Engineer: The target is the ADD domain of rat DNA (cytosine-5)-methyltransferase 3-like.

Target sequence: EVNVNQRNIEDICLCCGSLQVYAQHPLFEGGICAPCKDKFLETLFLYDEDGHQSYCTICCSGHTLFICESPDCTRCYCFECVDILVGPGTSERINAMACWVCFLCLPFSRSGLLQRRKKWRHQLKAFHDREGA

Starting binder: PSFPERVEELRRRILTALANMQRLRRLYIEAGMDARSINYIRMPIQQLIRLAAMIEVASTEYEWARIRRHVKQHEKDDAFYLQKLRDFLANN

In silico complex, binder last:
């Protein structure tokens, strides 16, 4: 049983909570385990016939997603990830909003336990180049 | 299809998804699912109600497309919530 408040978030997989961290998550402070890294890379460029992404940016779940309304963003976040990583009640607050923008689009980098990485776009590209094809 | 035809088709999809989720929520309650599970299934119901209101006043391609993207996502969730119910019943 793991208490995130007593551990360095870099030592915990943001996607599933595993302590077997393989690498740093490229978007937010925190780790990513090997199975979740594979799933993350697999879903990073998975677009449906309309050009939309349909997987949670954090855990890669294909279900129960909030969709960012920023015009230049295609990212989604599931109900559970926002409640766990931002804080209890977050999904209800997002659900009540007519126009929500996500944690990569906000002007501030921190939302609860989620801390956006400095130059996350560059870090994501480097991660993809290092880990993918 | 014409814009009015696309709006009518999308309205029908919204109402179908809403009815499915409302039925699933009733089944969750009857099965004795925990409060967190019932609260989570309530959220897409609330979103679909809002989408049903939005489609009644949608007048542009942008509005239609925005609504459509949310509807597509909710249509994927029916199987997910049904499977969670089945898993719960198998363990209880």
């Amino acid at each position: 049983e793991v208490n995130v408040n007593q551990r360095n978030i870099e030592d915990i997989c943001l996607c599933c909570g595993s302590l077997q961290v393989y690498a740093q998550h490229p978007l937010f402070e925190g780790g990513i385990c090997a199975p979740c890294k594979d799933k993350f890379l697999e879903t990073l460029f998975l677009y449906d016939e309309d050009g939309h992404q349909s997987y949670c940016t954090i855990c890669c779940s294909g279900h129960t997603l909030f969709i960012c309304e920023s015009p230049d963003c295609t990212r989604c976040y599931c109900f559970e990830c926002v409640d766990i990583l931002v804080g209890p009640g977050t999904s209800e607050r997002i659900n009540a909003m007519a126009c929500w923008v996500c944690f990569l689009c906000l002007p501030f980098s921190r939302s609860g336990l989620l801390q956006r990485r400095k130059k996350w776009r560059h870090q994501l590209k480097a991660f993809h180049d290092r880990e993918g094809a | 299809p014409s814009f009015p035809e696309r709006v009518e088709e999308l309205r029908r999809r919204i109402l179908t998804a809403l009815a499915n989720m409302q039925r699933l929520r009733r089944l969750y309650i009857e099965a004795g699912m925990d409060a967190r599970s019932i609260n989570y299934i309530r959220m897409p119901i609330q979103q679909l109600i809002r989408l049903a209101a939005m489609i009644e006043v949608a007048s542009t391609e942008y509005e239609w497309a925005r609504i459509r993207r949310h509807v597509k996502q909710h249509e994927k969730d029916d199987a997910f919530y049904l499977q969670k119910l089945r898993d719960f019943l198998a363990n209880n």

Analyst: Every structure and outcome here is a computed prediction, not a laboratory measurement.

Engineer: What does R68Y do in the binder's third helix?

Analyst: It is predicted to impair binding. Arg68 forms a salt bridge with target Asp50, whereas tyrosine offers an uncharged hydrogen bond. That acidic loop probably prefers a positive partner, though some contacts from the binder's second helix also disappear.

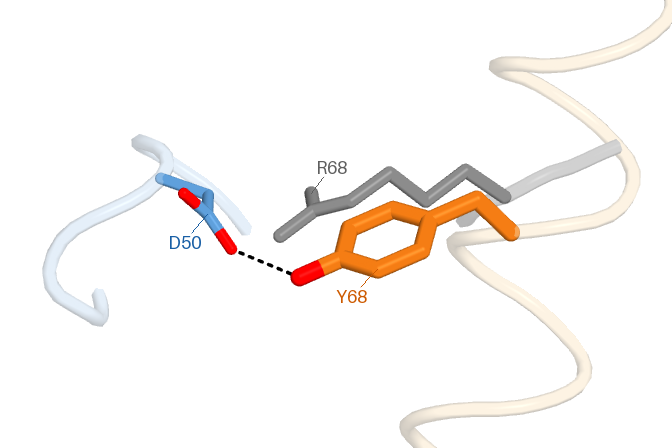
R68Y beside target Asp50, with the old side chain gray, the new one orange and the target blue. Throughout, dashed lines are the polar contacts of just the one model drawn; only those that persist from model to model count as bonds in the text.

Engineer: And Y40I, R50Q and R69S together?

Analyst: Predicted binding is about the same, so the parent sequence stays. The binder sits differently: position 40 trades target Asp83 for Leu113, and position 50 trades the target's Asn95 backbone for His63. Arg69 lies against target His52 and Ile67, while the small serine only grazes target Pro35.

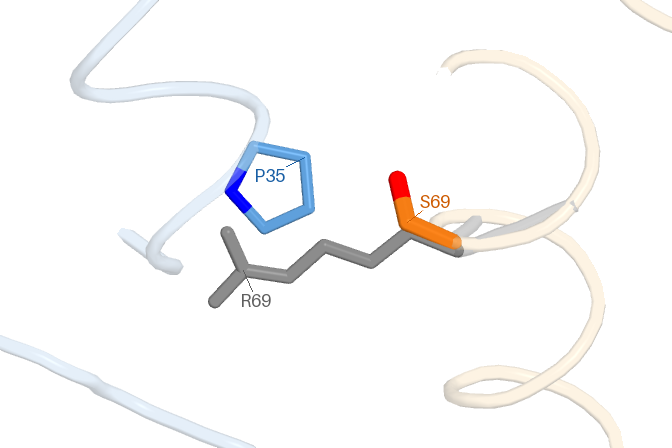
R69S near target Pro35, with the old binder overlaid on the new pose.

Engineer: How about Q47E, K72L and D77Q?

Analyst: This mutant is predicted to impair binding severely, and it cannot be placed reliably. In the parent sequence, Gln47 hydrogen-bonds to target Asn95, Lys72 pairs with target Asp48 and Asp50, and Asp77 bonds to the target's Thr64 backbone. Losing the lysine's charge may hurt, but no change is isolated.

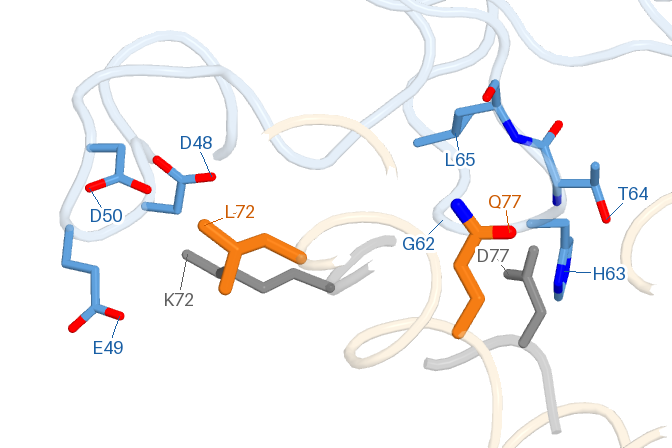
D77Q and K72L with target Asp48, Asp50, Thr64 and their neighbors.

Engineer: What about R36K, M43L and D78E?

Analyst: They are predicted to improve binding, and this becomes the parent sequence. On the second helix, Leu43 keeps methionine's contacts with target Phe79, Ser91, Glu92 and Asn95, adding a backbone hydrogen bond to Asn95. Binder positions 36 and 78 make little or no contact here, before or after. The less flexible leucine may fit better, but the credit belongs to the set.

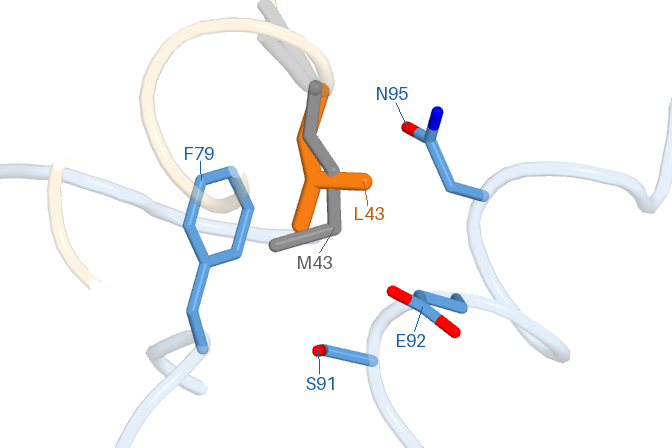
M43L among target Phe79, Ser91, Glu92 and Asn95.

Engineer: What happens with N39R, H70I and Q73Y?

Analyst: The combination is predicted to impair binding. Arg39 gains salt bridges to target Asp83 and Glu92, and Tyr73 still rests on target Leu65. However, Ile70 loses histidine's packing against target Ile67 and its hydrogen bond to target Glu69, and binder Arg68 loses its salt bridge. Those losses may outweigh the gains.

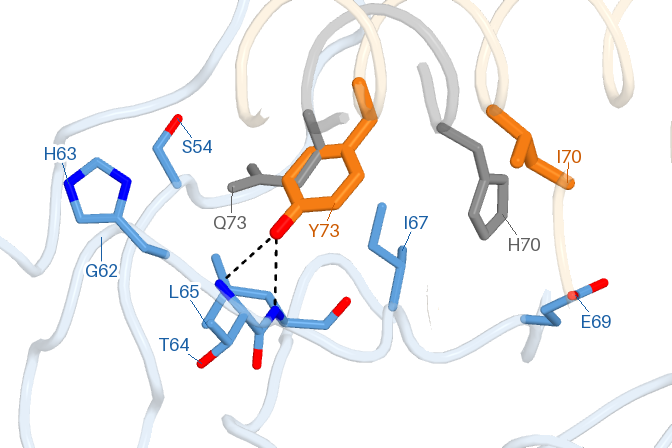
Q73Y and H70I with target residues including Leu65, Ile67 and Glu69.

Engineer: And H70Y alone?

Analyst: It is predicted to impair binding greatly. Tyrosine still meets target Ile67, but bonds to that residue's backbone instead of target Glu69. Binder Asn39 and Tyr40 also lose hydrogen bonds, suggesting that the larger ring unsettles the neighboring helix.

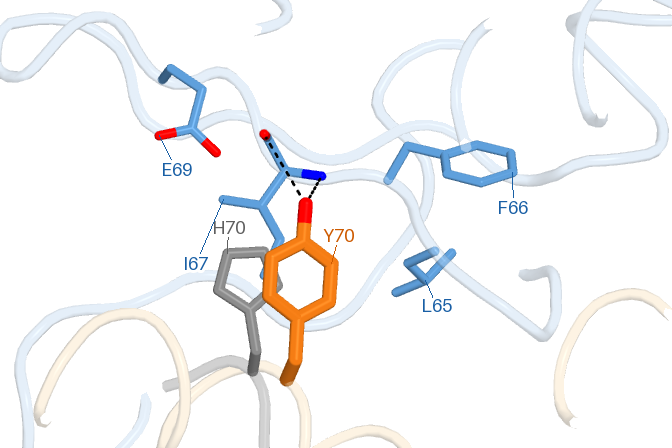
H70Y beside target Leu65, Phe66, Ile67 and Glu69.

Engineer: Suppose H70Y comes with K72R and F80N?

Analyst: Predicted binding is again greatly impaired, with no dependable arrangement to inspect. Arginine keeps Lys72's charge, while asparagine removes the ring lying against target His63 and Thr64. H70Y is damaging alone, so the others' roles remain unclear.

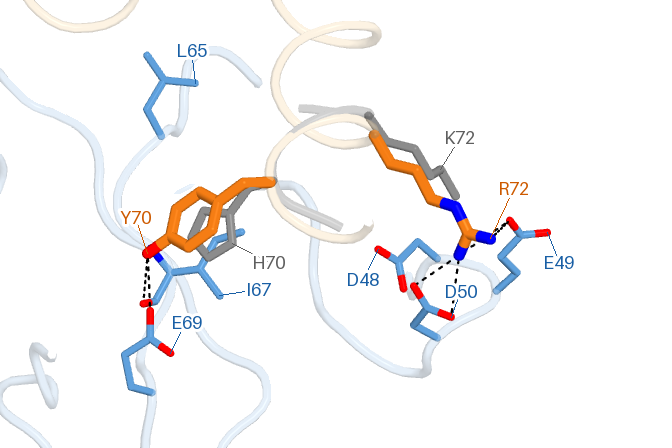
K72R and H70Y with target residues including Asp48, Asp50, Ile67 and Glu69.

Engineer: How does H70W fare?

Analyst: It probably impairs predicted binding. Tryptophan spreads across target Phe66 and Ile67 but lacks the hydrogen bond to target Glu69, and binder Leu43 loses its backbone bond. A compact polar ring seems to suit this spot better.

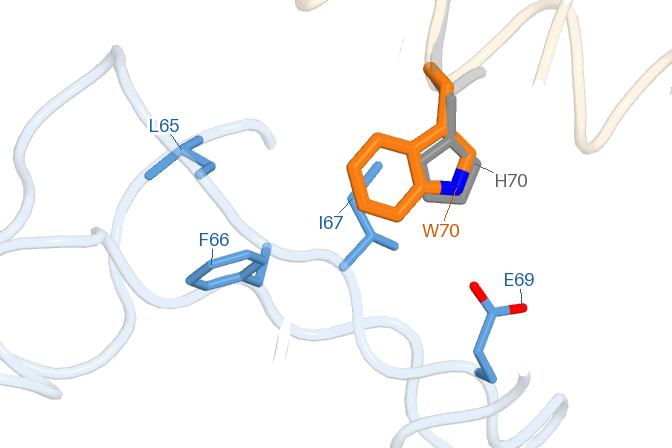
H70W beside target Leu65, Phe66, Ile67 and Glu69.

Engineer: What about F80Y, farther along the third helix?

Analyst: This change is predicted to improve binding and joins the parent sequence. Both rings rest against target His63 and Thr64, so the contacts don't explain the gain.

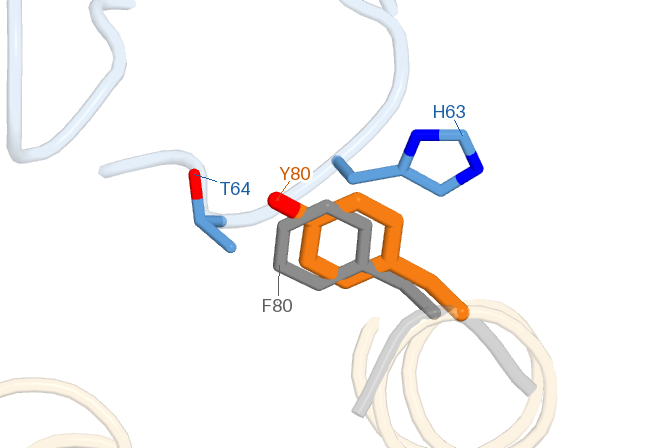
F80Y against target His63 and Thr64.

Engineer: And N39L, W64Y and Y80F?

Analyst: Together they are predicted to impair binding sharply. Asn39's hydrogen bond to target Glu92 gives way to a glancing leucine contact, and Phe80 keeps target His63 but not Thr64. Binder position 64 has no lasting contact either way. Binder Arg42 also loses its salt bridge and Pro44 leaves target Phe79, so a loosened second helix may be responsible.

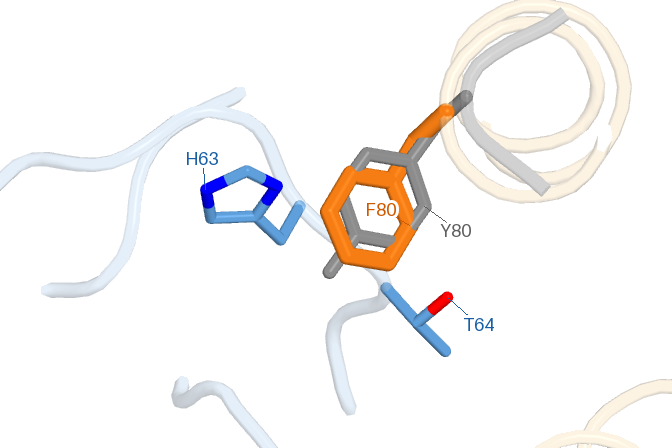
Y80F beside target His63 and Thr64.

Engineer: What do A35S, R68K and H70R do?

Analyst: They are predicted to impair binding badly. Arg70 keeps target Ile67 and forms a salt bridge with target Glu69, but the shorter Lys68 scarcely reaches target Asp50. Binder position 35 stays unengaged, while Lys36 and Arg42 on its helix lose salt bridges. Reach may matter as well as charge, though the causes cannot be separated.

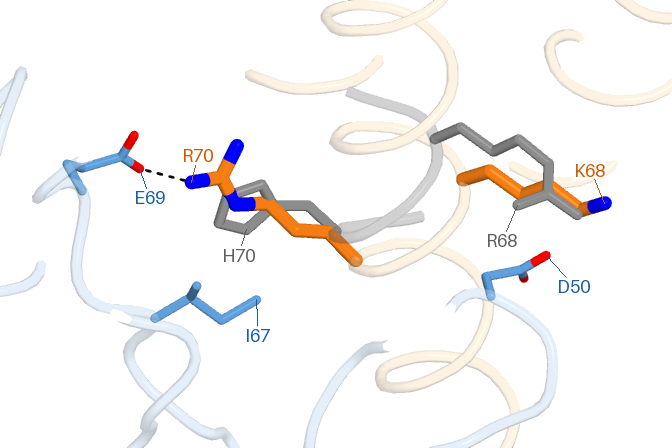
H70R and R68K with target Asp50, Ile67 and Glu69.

Engineer: How about P44M, R50M and Y80Q?

Analyst: Predicted binding is severely impaired, and the binder's placement becomes uncertain. In the parent sequence, Pro44 touches target Phe79, Arg50 bonds to the target's Asn95 backbone, and Tyr80 covers target His63 and Thr64. Removing a hydrogen-bond donor and an aromatic ring could both contribute.

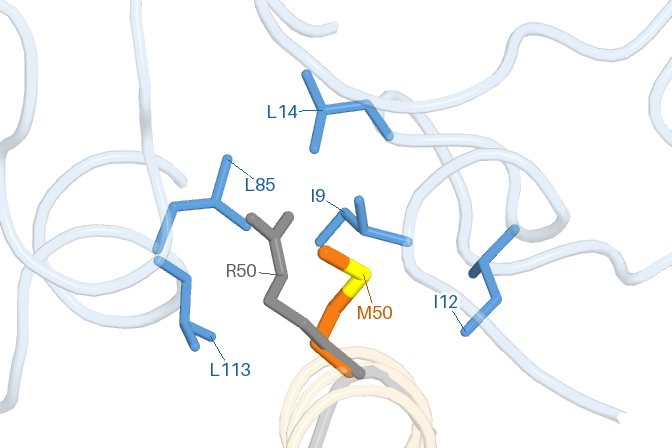
R50M with target Ile9, Ile12, Leu14, Leu85 and Leu113, the old binder overlaid on the new pose.

Engineer: What about S59E, in a binder loop?

Analyst: Predicted binding is essentially unchanged, and the change is not kept. Neither side chain engages the target steadily, which may explain this, although some second-helix contacts lapse.

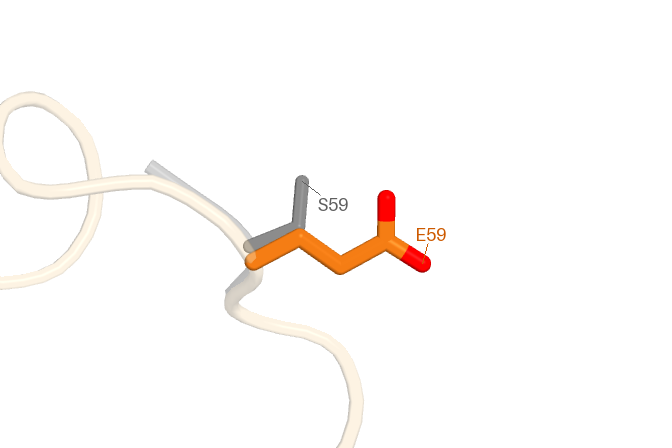
S59E, with no target residue near enough to draw.

Engineer: And L43Y?

Analyst: It leaves predicted binding about level, so leucine stays. Tyrosine keeps the same neighbors, reaches target Phe66 and hydrogen-bonds to target Ser91 and Glu92. Binder Asn39, Tyr40 and Pro44 lose contacts, perhaps canceling that benefit.

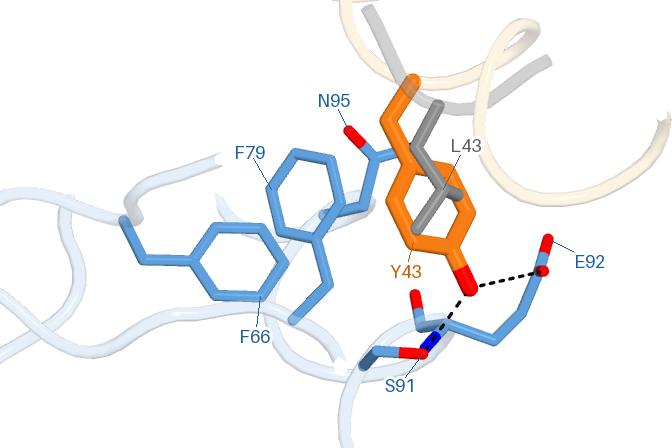
L43Y among target Phe66, Phe79, Ser91, Glu92 and Asn95.

Engineer: What happens with N39L, P44L and Y80F?

Analyst: This mutant is predicted to improve binding and becomes the parent sequence. Leu39 lies against target Glu92 in place of a hydrogen bond, Leu44 takes over proline's contact with target Phe79, and Phe80 retains only target His63. N39L and Y80F fare poorly alongside W64Y, which points toward P44L without isolating it. Leucine plausibly makes a steadier helix than proline while suiting the aromatic neighbor.

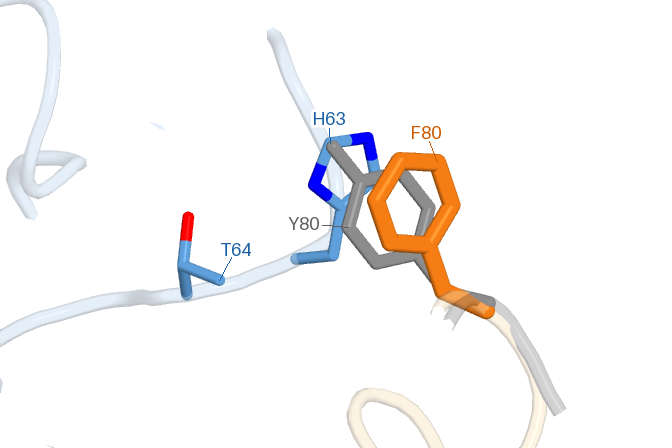
Y80F with target His63 and Thor64.

Engineer: Which design is best overall?

Analyst: That mutant, which is predicted to improve binding greatly over the start and has a confidently modelled interface. It carries R36K, N39L, M43L, P44L and D78E, with position 80 back to phenylalanine.

Final binder: PSFPERVEELRRRILTALANMQRLRRLYIEAGMDAKSILYIRLLIQQLIRLAAMIEVASTEYEWARIRRHVKQHEKDEAFYLQKLRDFLANN

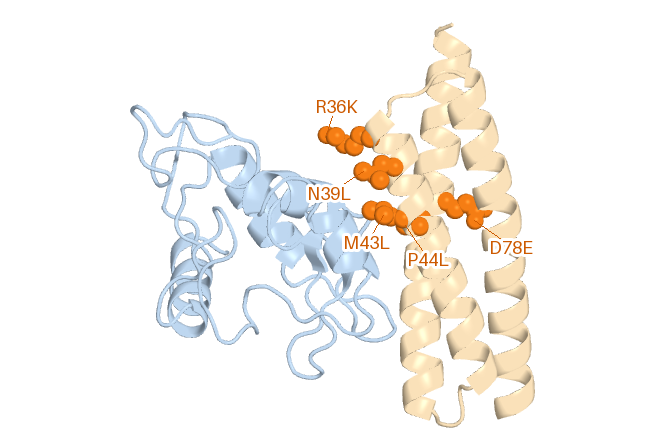
The final complex, with the target pale blue, the binder pale orange and side chains differing from the start as orange spheres.

Engineer: So what does this target want from a binder?

Analyst: The predictions favor two helices engaged together. On the binder's second helix, they favor leucines at 39, 43 and 44 against the target's Phe79 and Glu92 region, with tyrosine tolerated at 43. Around these, Lys36 pairs with target Glu80, Tyr40 bonds to target Asp83, and Gln46, Gln47 and Arg50 bond to target Asn95.

On the third helix, they favor long, positive side chains facing acids: Arg68 and Lys72 at the target's Asp48 to Asp50 loop, and Arg66 at target Glu69. They also favor His70 against target Ile67 and an aromatic ring at 80 against target His63. They argue against replacing His70, removing those positive charges, or adding local contacts at the other helix's expense.